# Side-chain changes in a minibinder against an IS200-like transposase domain

The starting design is a 63-residue minibinder that lays two helices against a largely helical surface of its target, a transposase IS200-like domain-containing protein from a viral metagenome. Every structure and binding outcome described here is computed rather than measured.

Target: MSADHIHFFLNLRDHIKLYHWQTHIYARHIATDKMLETFEKSIDSFVEIYIGKYGRPKITGKNAEITLHNLTEPGVIRVINAAIKYLQGPLTKSLKAAADTDLINIRDEMIAELNQLLYLFTLH

Starting design: SNEQLRRLSLIDQIFATAVLADELIDKALKELEGSSEEKKAKKVQEIEEAVASRIDSILAKLQ

Predicted starting complex, target first:
């Protein structure tokens, strides 16, 4: 598996967690808490299955670093939308349509979790 | 900066670009101080679209 995917998962999770602590919007604080609980399990399942099929990637170079950013309320929306695009594009391109239906199912669940989070962000 | 962004992984660049929009919008709104709300809103939309397009370009490099 590409070290890019592991970096993406950790980077996204860390930024949503930081936002969860920094937001002044209580509804979003609760929504991100619930999302992180299920999304962590989805990440773990995806990575373990991928490693079982394709081996353990070595984390090297720029993929060994994560730069944390403070997210504003609009900023977290941009991050979530960008994450959905990564899942639909680069992550999906690394998967085999027939052999990796299990990983594709988990990817679909991740996309659903992120879209549900966006819906919850419309509530007060 | 652009030089600092180039030192980051492509994944970090996506996240950094998504965050950079706030600074671009703040700067543009200061430059448009006194302008109509319609002109400010149009400028914000232009920046959002440019940021989204830059993210799409980075994603294309990852595919």
């Amino acid at each position: 598996m590409s070290a890019d995917h592991i970096h993406f998962f950790l980077n996204l999770r860390d930024h949503i967690k930081l936002y969860h602590w920094q937001t002044h919007i209580y509804a979003r604080h609760i929504a991100t808490d619930k999302m992180l609980e299920t999304f962590e399990k989805s990440i773990d399942s995806f990575v373990e299955i991928y490693i079982g099929k394709y081996g353990r990637p070595k984390i090297t170079g720029k993929n060994a670093e994560i730069t944390l950013h403070n997210l504003t309320e609009p900023g977290v929306i941009r991050v979530i939308n960008a994450a959905i695009k990564y899942l639909q594009g680069p992550l999906t391109k690394s998967l085999k349509a027939a052999a990796d239906t299990d990983l594709i199912n988990i990817r679909d669940e991740m996309i659903a979790e992120l879209n549900q989070l966006l819906y919850l962000f419309t509530l007060h | 900066s652009n030089e600092q962004l180039r030192r980051l992984s492509l994944i970090d660049q996506i996240f950094a670009t998504a965050v950079l929009a706030d600074e671009l919008i703040d700067k543009a709104l200061k430059e448009l101080e006194g302008s109509s709300e319609e002109k400010k809103a149009k400028k914000v939309q232009e920046i959002e679209e440019a940021v989204a397009s830059r993210i799409d370009s980075i994603l294309a490099k990852l595919q």

On the binder's first helix, I11 and F15 cover a patch around target F8, while A18, A21 and D22 gather around target R78. From the second helix, E48 and D56 form salt bridges with target R78 and K85 respectively, and L59 and L62 rest on target Y86 and P90. Each step mutates the working design, meaning the best binder so far, and is compared with it.

## 1. Positions 19 and 48

This step combines V to T at position 19 with E to Y at position 48. The valine rests on target H69, and the glutamate pairs with target R78. Predicted affinity falls, and neither mutation is kept. The threonine touches target H69 and L71, but the tyrosine only grazes R78. Losing the salt bridge is a plausible cause, though the two mutations are not separated.

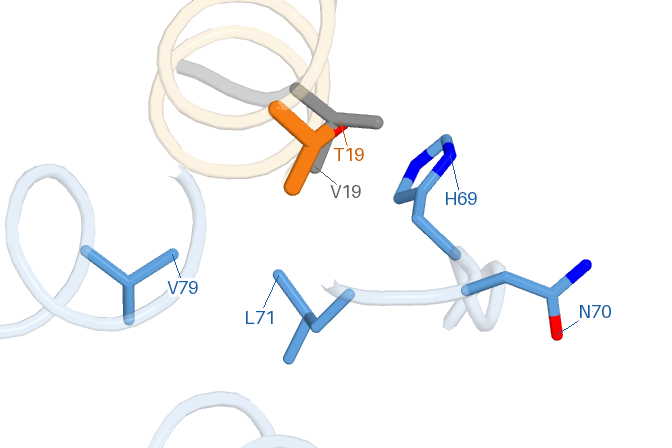
V to T at position 19 near target H69 and L71, with the old side chain gray, the new one orange and target residues blue. The close-ups each come from a single predicted structure, whose polar contacts are dashed; the text follows the consensus of the predictions, so the two can differ.

## 2. Positions 15 and 21

F to W at position 15 comes with A to T at position 21. The phenylalanine sits among target F8, N11, L12, H15 and V79, and the alanine meets target R78. The pair lowers predicted affinity and is dropped. Those contacts persist, and the tryptophan also reaches target A83 and hydrogen-bonds to N11. The contacts do not explain the loss, though either larger side chain may fit less comfortably.

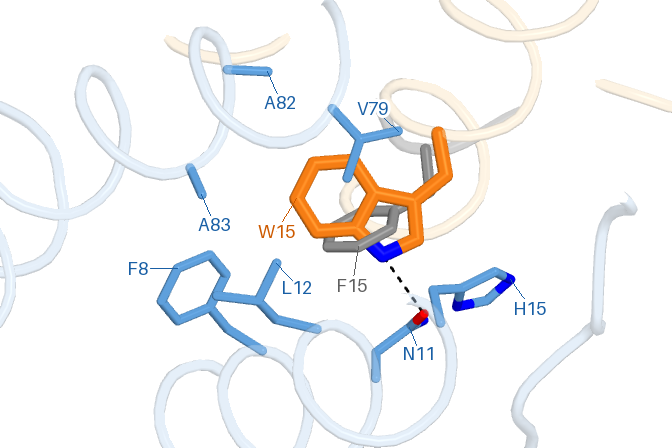
F to W at position 15, among target F8, N11, L12, H15, V79 and A83.

## 3. Positions 21 and 59

The mutations are A to G at position 21, against target R78, and L to R at position 59, against target K85, Y86 and P90. Predicted affinity falls, so both are discarded. The glycine hardly reaches R78, the arginine brings positive charge close to K85, and binder Q63 loses target G89 and P90. Charge repulsion or a helix loosened by glycine could be responsible.

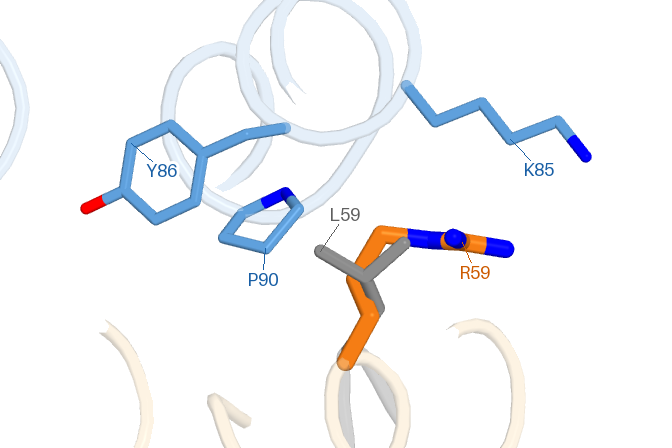
L to R at position 59, beside target K85, Y86 and P90.

## 4. Position 8

L to E at position 8 replaces a leucine that only brushes target K62 and T67. Predicted affinity is about the same, and the leucine stays. The glutamate skims K62 without forming a salt bridge, which suggests that a nearby opposite charge is not enough.

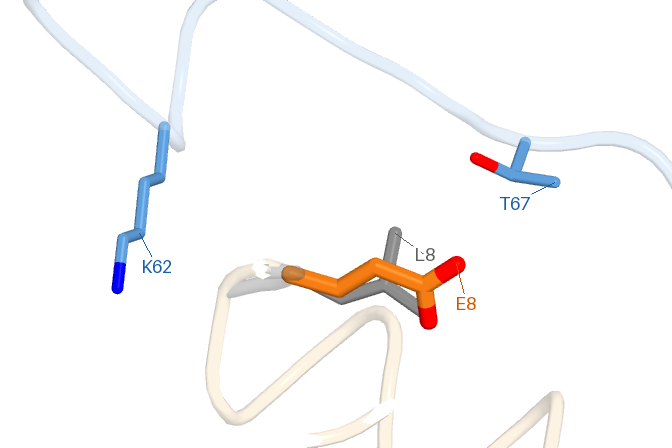
L to E at position 8, near target K62 and T67.

## 5. Position 18

A to E at position 18 alters a residue that lies against target R78 and V79 and hydrogen-bonds to R78 through its backbone. The result is a fall in predicted affinity, so the alanine remains. The glutamate keeps these contacts and gains a salt bridge to R78, but binder E48 loses its own. It probably just trades one pairing for another while adding bulk in a tight space.

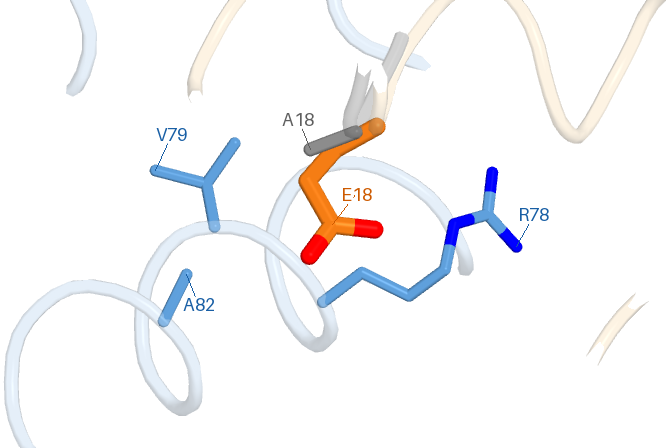
A to E at position 18, facing target R78, V79 and A82.

## 6. Position 12

D to N at position 12 removes the charge from a residue hydrogen-bonded to target N11. Predicted affinity rises, and the mutation enters the working design. The asparagine keeps that bond and adds another to the backbone of target E65. Its amide can donate a hydrogen bond to a backbone carbonyl, as a charged aspartate cannot, which may explain the gain.

Nearby contacts shift too. Binder Q4, L5 and R7 now engage target K58, N63 and D4 respectively, while binder R6 and S9 release target K62 and binder I11 leaves target H7.

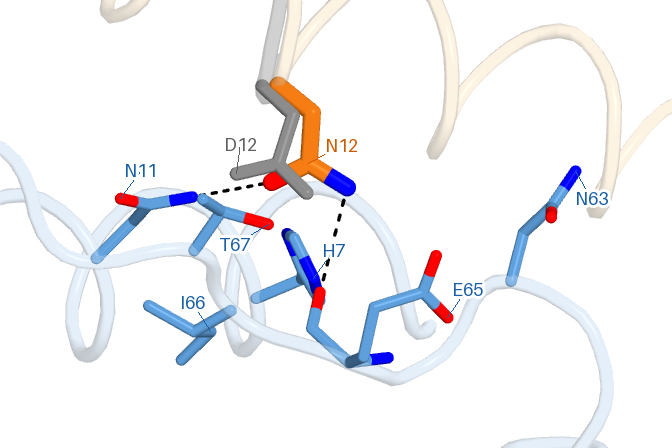
D to N at position 12, with target N11, N63 and E65.

## 7. Position 22

D to L at position 22 replaces an aspartate that sits against target T72, hydrogen-bonds to it and forms a salt bridge with target R78. Predicted affinity falls sharply, and the aspartate is retained. Leucine still touches T72 but can make neither polar interaction, which is the likely cost.

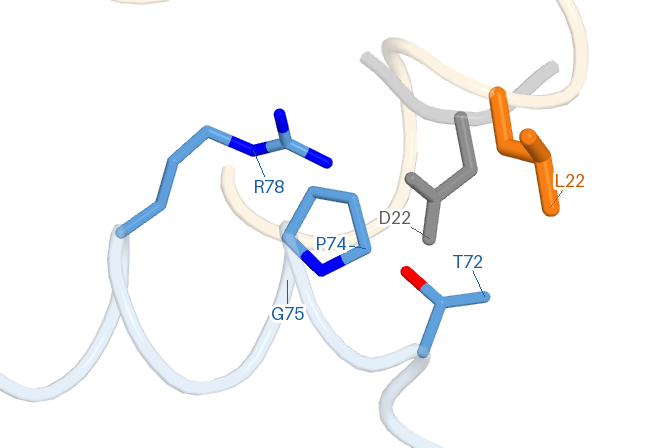
D to L at position 22, near target T72 and R78.

## 8. Position 4

Q to S at position 4 shortens a side chain that hydrogen-bonds to the backbone of target K58. With predicted affinity essentially unchanged, the glutamine stays. The serine loses that bond and has only a glancing contact with target D4, so the bond, near the binder's end, seems to contribute little.

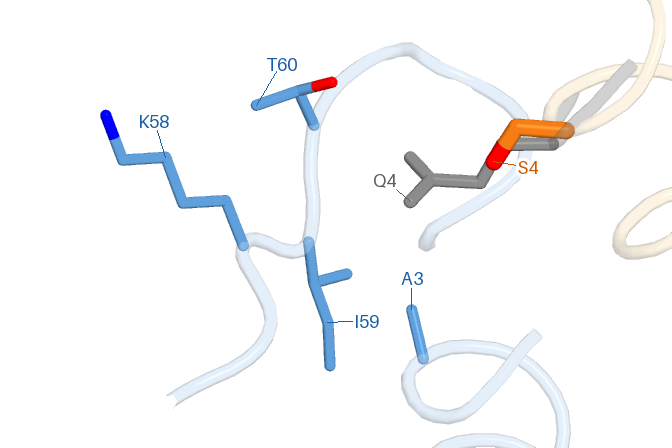
Q to S at position 4, near target A3, K58 and T60.

## 9. Position 5

L to E at position 5 changes a residue that hydrogen-bonds to target N63 through its own backbone. This raises predicted affinity and is carried forward. The glutamate preserves that bond, lies against target G61, and adds hydrogen bonds to the backbone of target K62 and N63 and to the N63 side chain. A carboxylate probably suits the polar groups of this stretch better than leucine does.

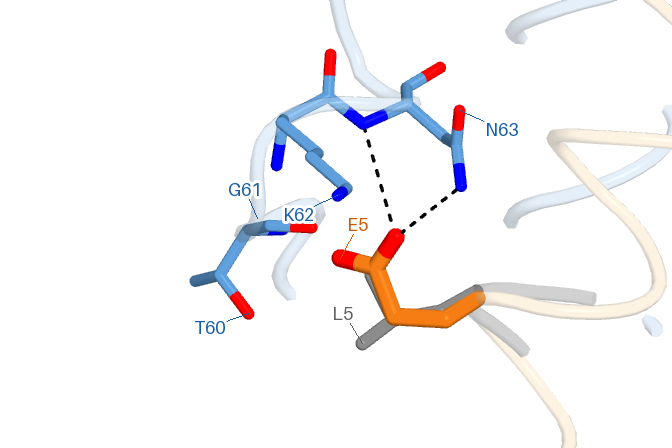
L to E at position 5, alongside target G61, K62 and N63.

## 10. Position 22

D to M at position 22 puts a flexible, nonpolar chain in place of the aspartate bonded to target T72 and R78. Predicted affinity falls, and the mutation is set aside. Methionine touches T72 without the hydrogen bond or the R78 salt bridge, and the backbone of binder E5 loses its bond to target N63. Nonpolar contact apparently cannot replace the carboxylate's interactions.

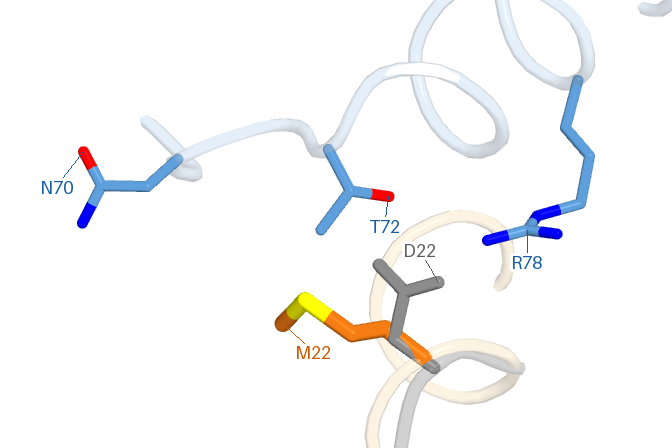
D to M at position 22, with target N70, T72 and R78.

## 11. Position 23

E to K at position 23 reverses the charge of a first-helix residue with no lasting target contact. Predicted affinity holds level, and the change is not kept. The lysine finds no partner either, so the demands on neighboring binder D22 appear to be very local.

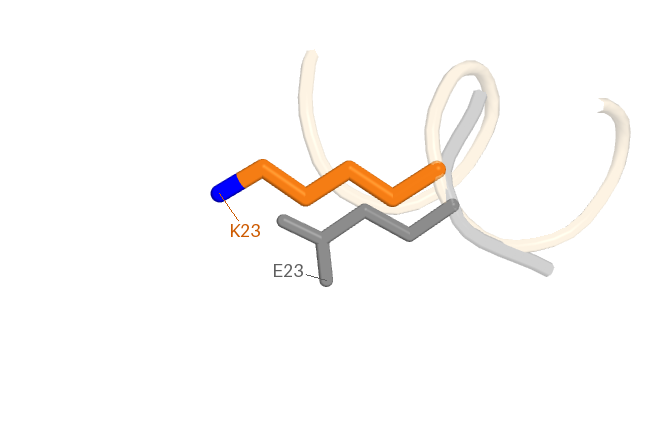
E to K at position 23, with no target residue close enough to draw.

## 12. Position 33

E to A at position 33 trims a binder loop residue that lies clear of the target. There is little change in predicted affinity, and the glutamate remains. The alanine is also outside the interface, which probably accounts for the result.

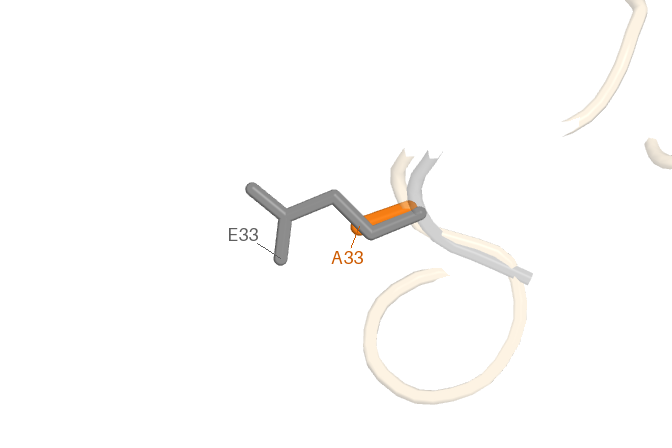
E to A at position 33, with no target residue within drawing range.

## 13. Position 59

L to Q at position 59 puts a neutral amide where leucine rests on target K85, Y86 and P90. Predicted affinity hardly moves, so the working design keeps leucine. The glutamine gives up P90, still meets K85 and Y86, and hydrogen-bonds to the backbone of target A82 and Y86. The new bonds may offset the lost nonpolar contact.

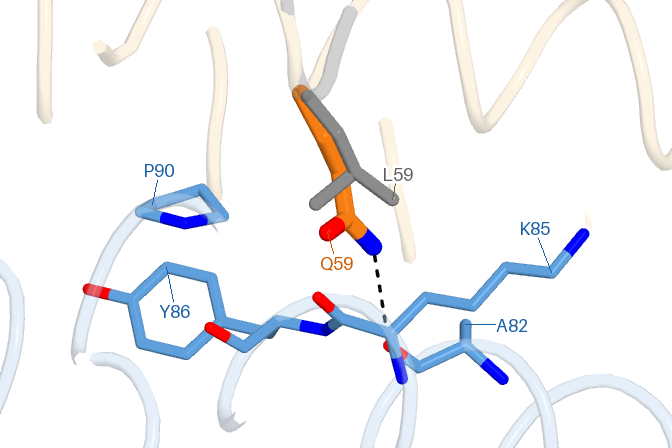
L to Q at position 59, among target A82, K85, Y86 and P90.

## 14. Position 16

A to T at position 16 enlarges a residue in faint contact with target H69. Predicted affinity stays about level, and the mutation is left out. The threonine engages H69 no more than the alanine does. Binder E5 loses its backbone bond to target N63 and binder N12 its bond to target E65, hinting that neither bond is decisive.

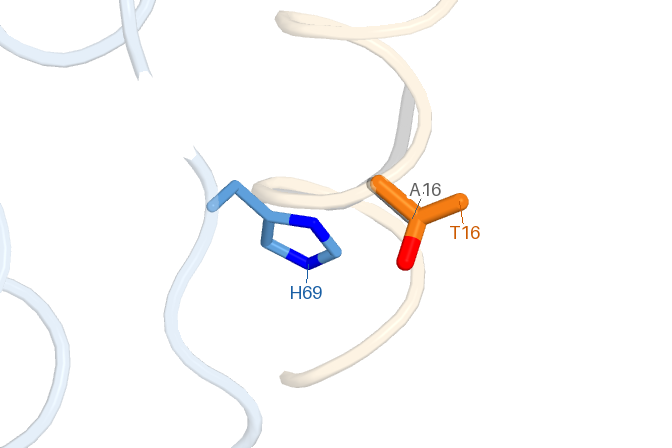
A to T at position 16, next to target H69.

## 15. Positions 12 and 22

N to F at position 12 is paired with D to K at position 22. The asparagine hydrogen-bonds to target N11 and the backbone of target N63 and E65, while the aspartate holds target T72 and R78. A large fall in predicted affinity follows, and both are rejected.

The phenylalanine rests on target T67 and the lysine on T72, with none of the former polar bonds. Binder E5 also loses hydrogen bonds to N63. These losses and a positive charge near R78 could all contribute, but each mutation's share is unknown.

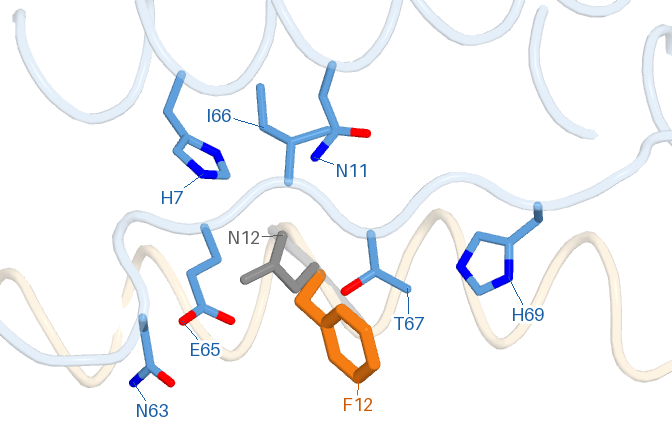
N to F at position 12, with target N11, N63, E65 and T67.

## 16. Positions 19 and 51

This step joins V to A at position 19 and V to S at position 51. The first valine touches target H69, and the second has no consistent target contact. Predicted affinity rises, and both mutations pass into the working design. The alanine still meets H69, while the serine just reaches target R78. Smaller side chains may let the helices settle better, but the contacts show no clear cause, and neither mutation can be credited alone.

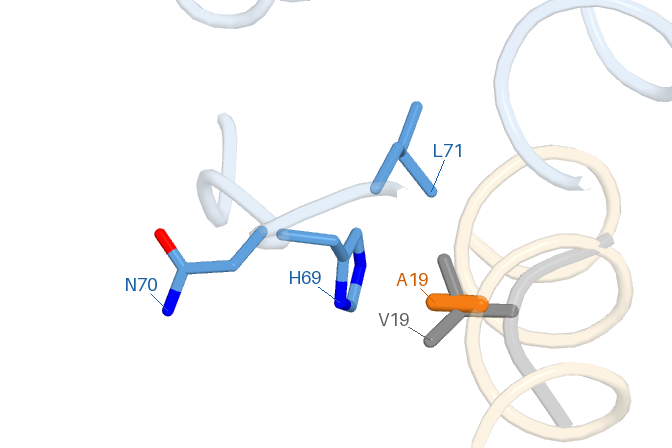
V to A at position 19, beside target H69, N70 and L71.

## 17. Position 22

D to W at position 22 replaces an aspartate that now hydrogen-bonds to both the side chain and backbone of target T72, besides pairing with target R78. Predicted affinity falls steeply, so the aspartate stays. Tryptophan merely leans on T72, while binder A21 loses R78 and binder L59 loses target P90. The missing polar bonds are again the likely cause, perhaps compounded by bulk.

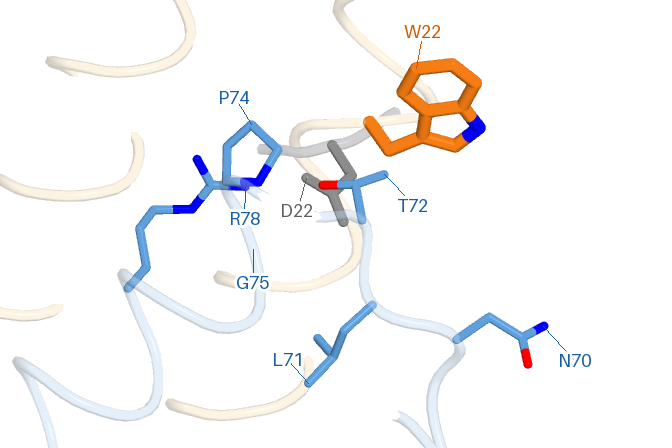
D to W at position 22, near target T72, P74, G75 and R78.

## 18. Position 18

A to W at position 18 puts a large ring on a residue whose backbone hydrogen-bonds to target R78. Predicted affinity falls, and the alanine is kept. The tryptophan lies against target R78 and V79, but the backbone bond disappears, as does the contact of binder A21 with R78. Like glutamate here, it seems to disturb the arrangement around that arginine.

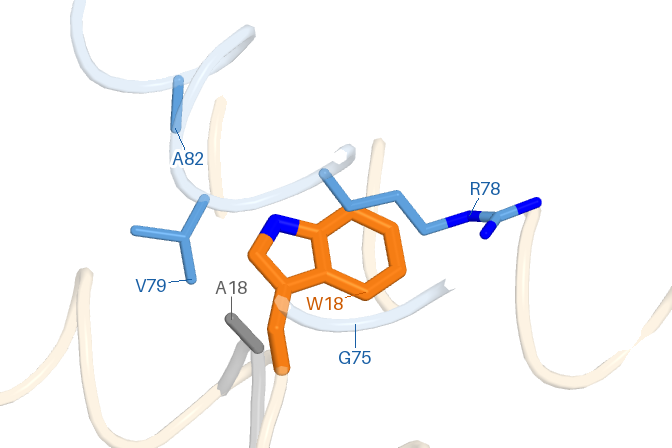
A to W at position 18, facing target G75, R78, V79 and A82.

## The final design and what the target wants

The best design overall is the one from step 16: SNEQERRLSLINQIFATAALADELIDKALKELEGSSEEKKAKKVQEIEEASASRIDSILAKLQ

It carries L to E at position 5, D to N at position 12, V to A at position 19 and V to S at position 51. Its predicted affinity is far above that of the start, and its interface is modelled with confidence.

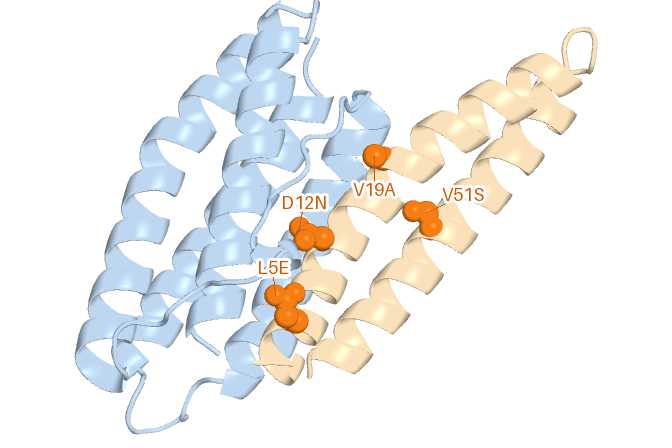
The whole final complex, with the target pale blue, the binder pale orange and side chains that differ from the start as orange spheres.

The predictions most clearly favor aspartate at binder position 22, where it links target T72 and R78. Leucine, methionine and tryptophan each lower predicted affinity there. Around the same arginine, they favor a small alanine at position 18 over glutamate or tryptophan. Binder A21 and E48 also look worth keeping, although they are changed only alongside other mutations.

Along target G61 to E65, the predictions favor hydrogen-bonding side chains, namely glutamate at binder position 5 and asparagine at 12. Small residues at positions 19 and 51 are favored as a pair. Binder F15 fills the modelled patch around target F8, L12 and V79, and position 59 accepts leucine or neutral glutamine. Tryptophan at 15 and arginine at 59 are suspect, though only on evidence from paired mutations.

The substitutions tried at positions 4, 8, 16, 23 and 33 make little predicted difference. The changes to avoid are those that remove the polar bonds at position 22 or crowd target R78, even when they add contacts.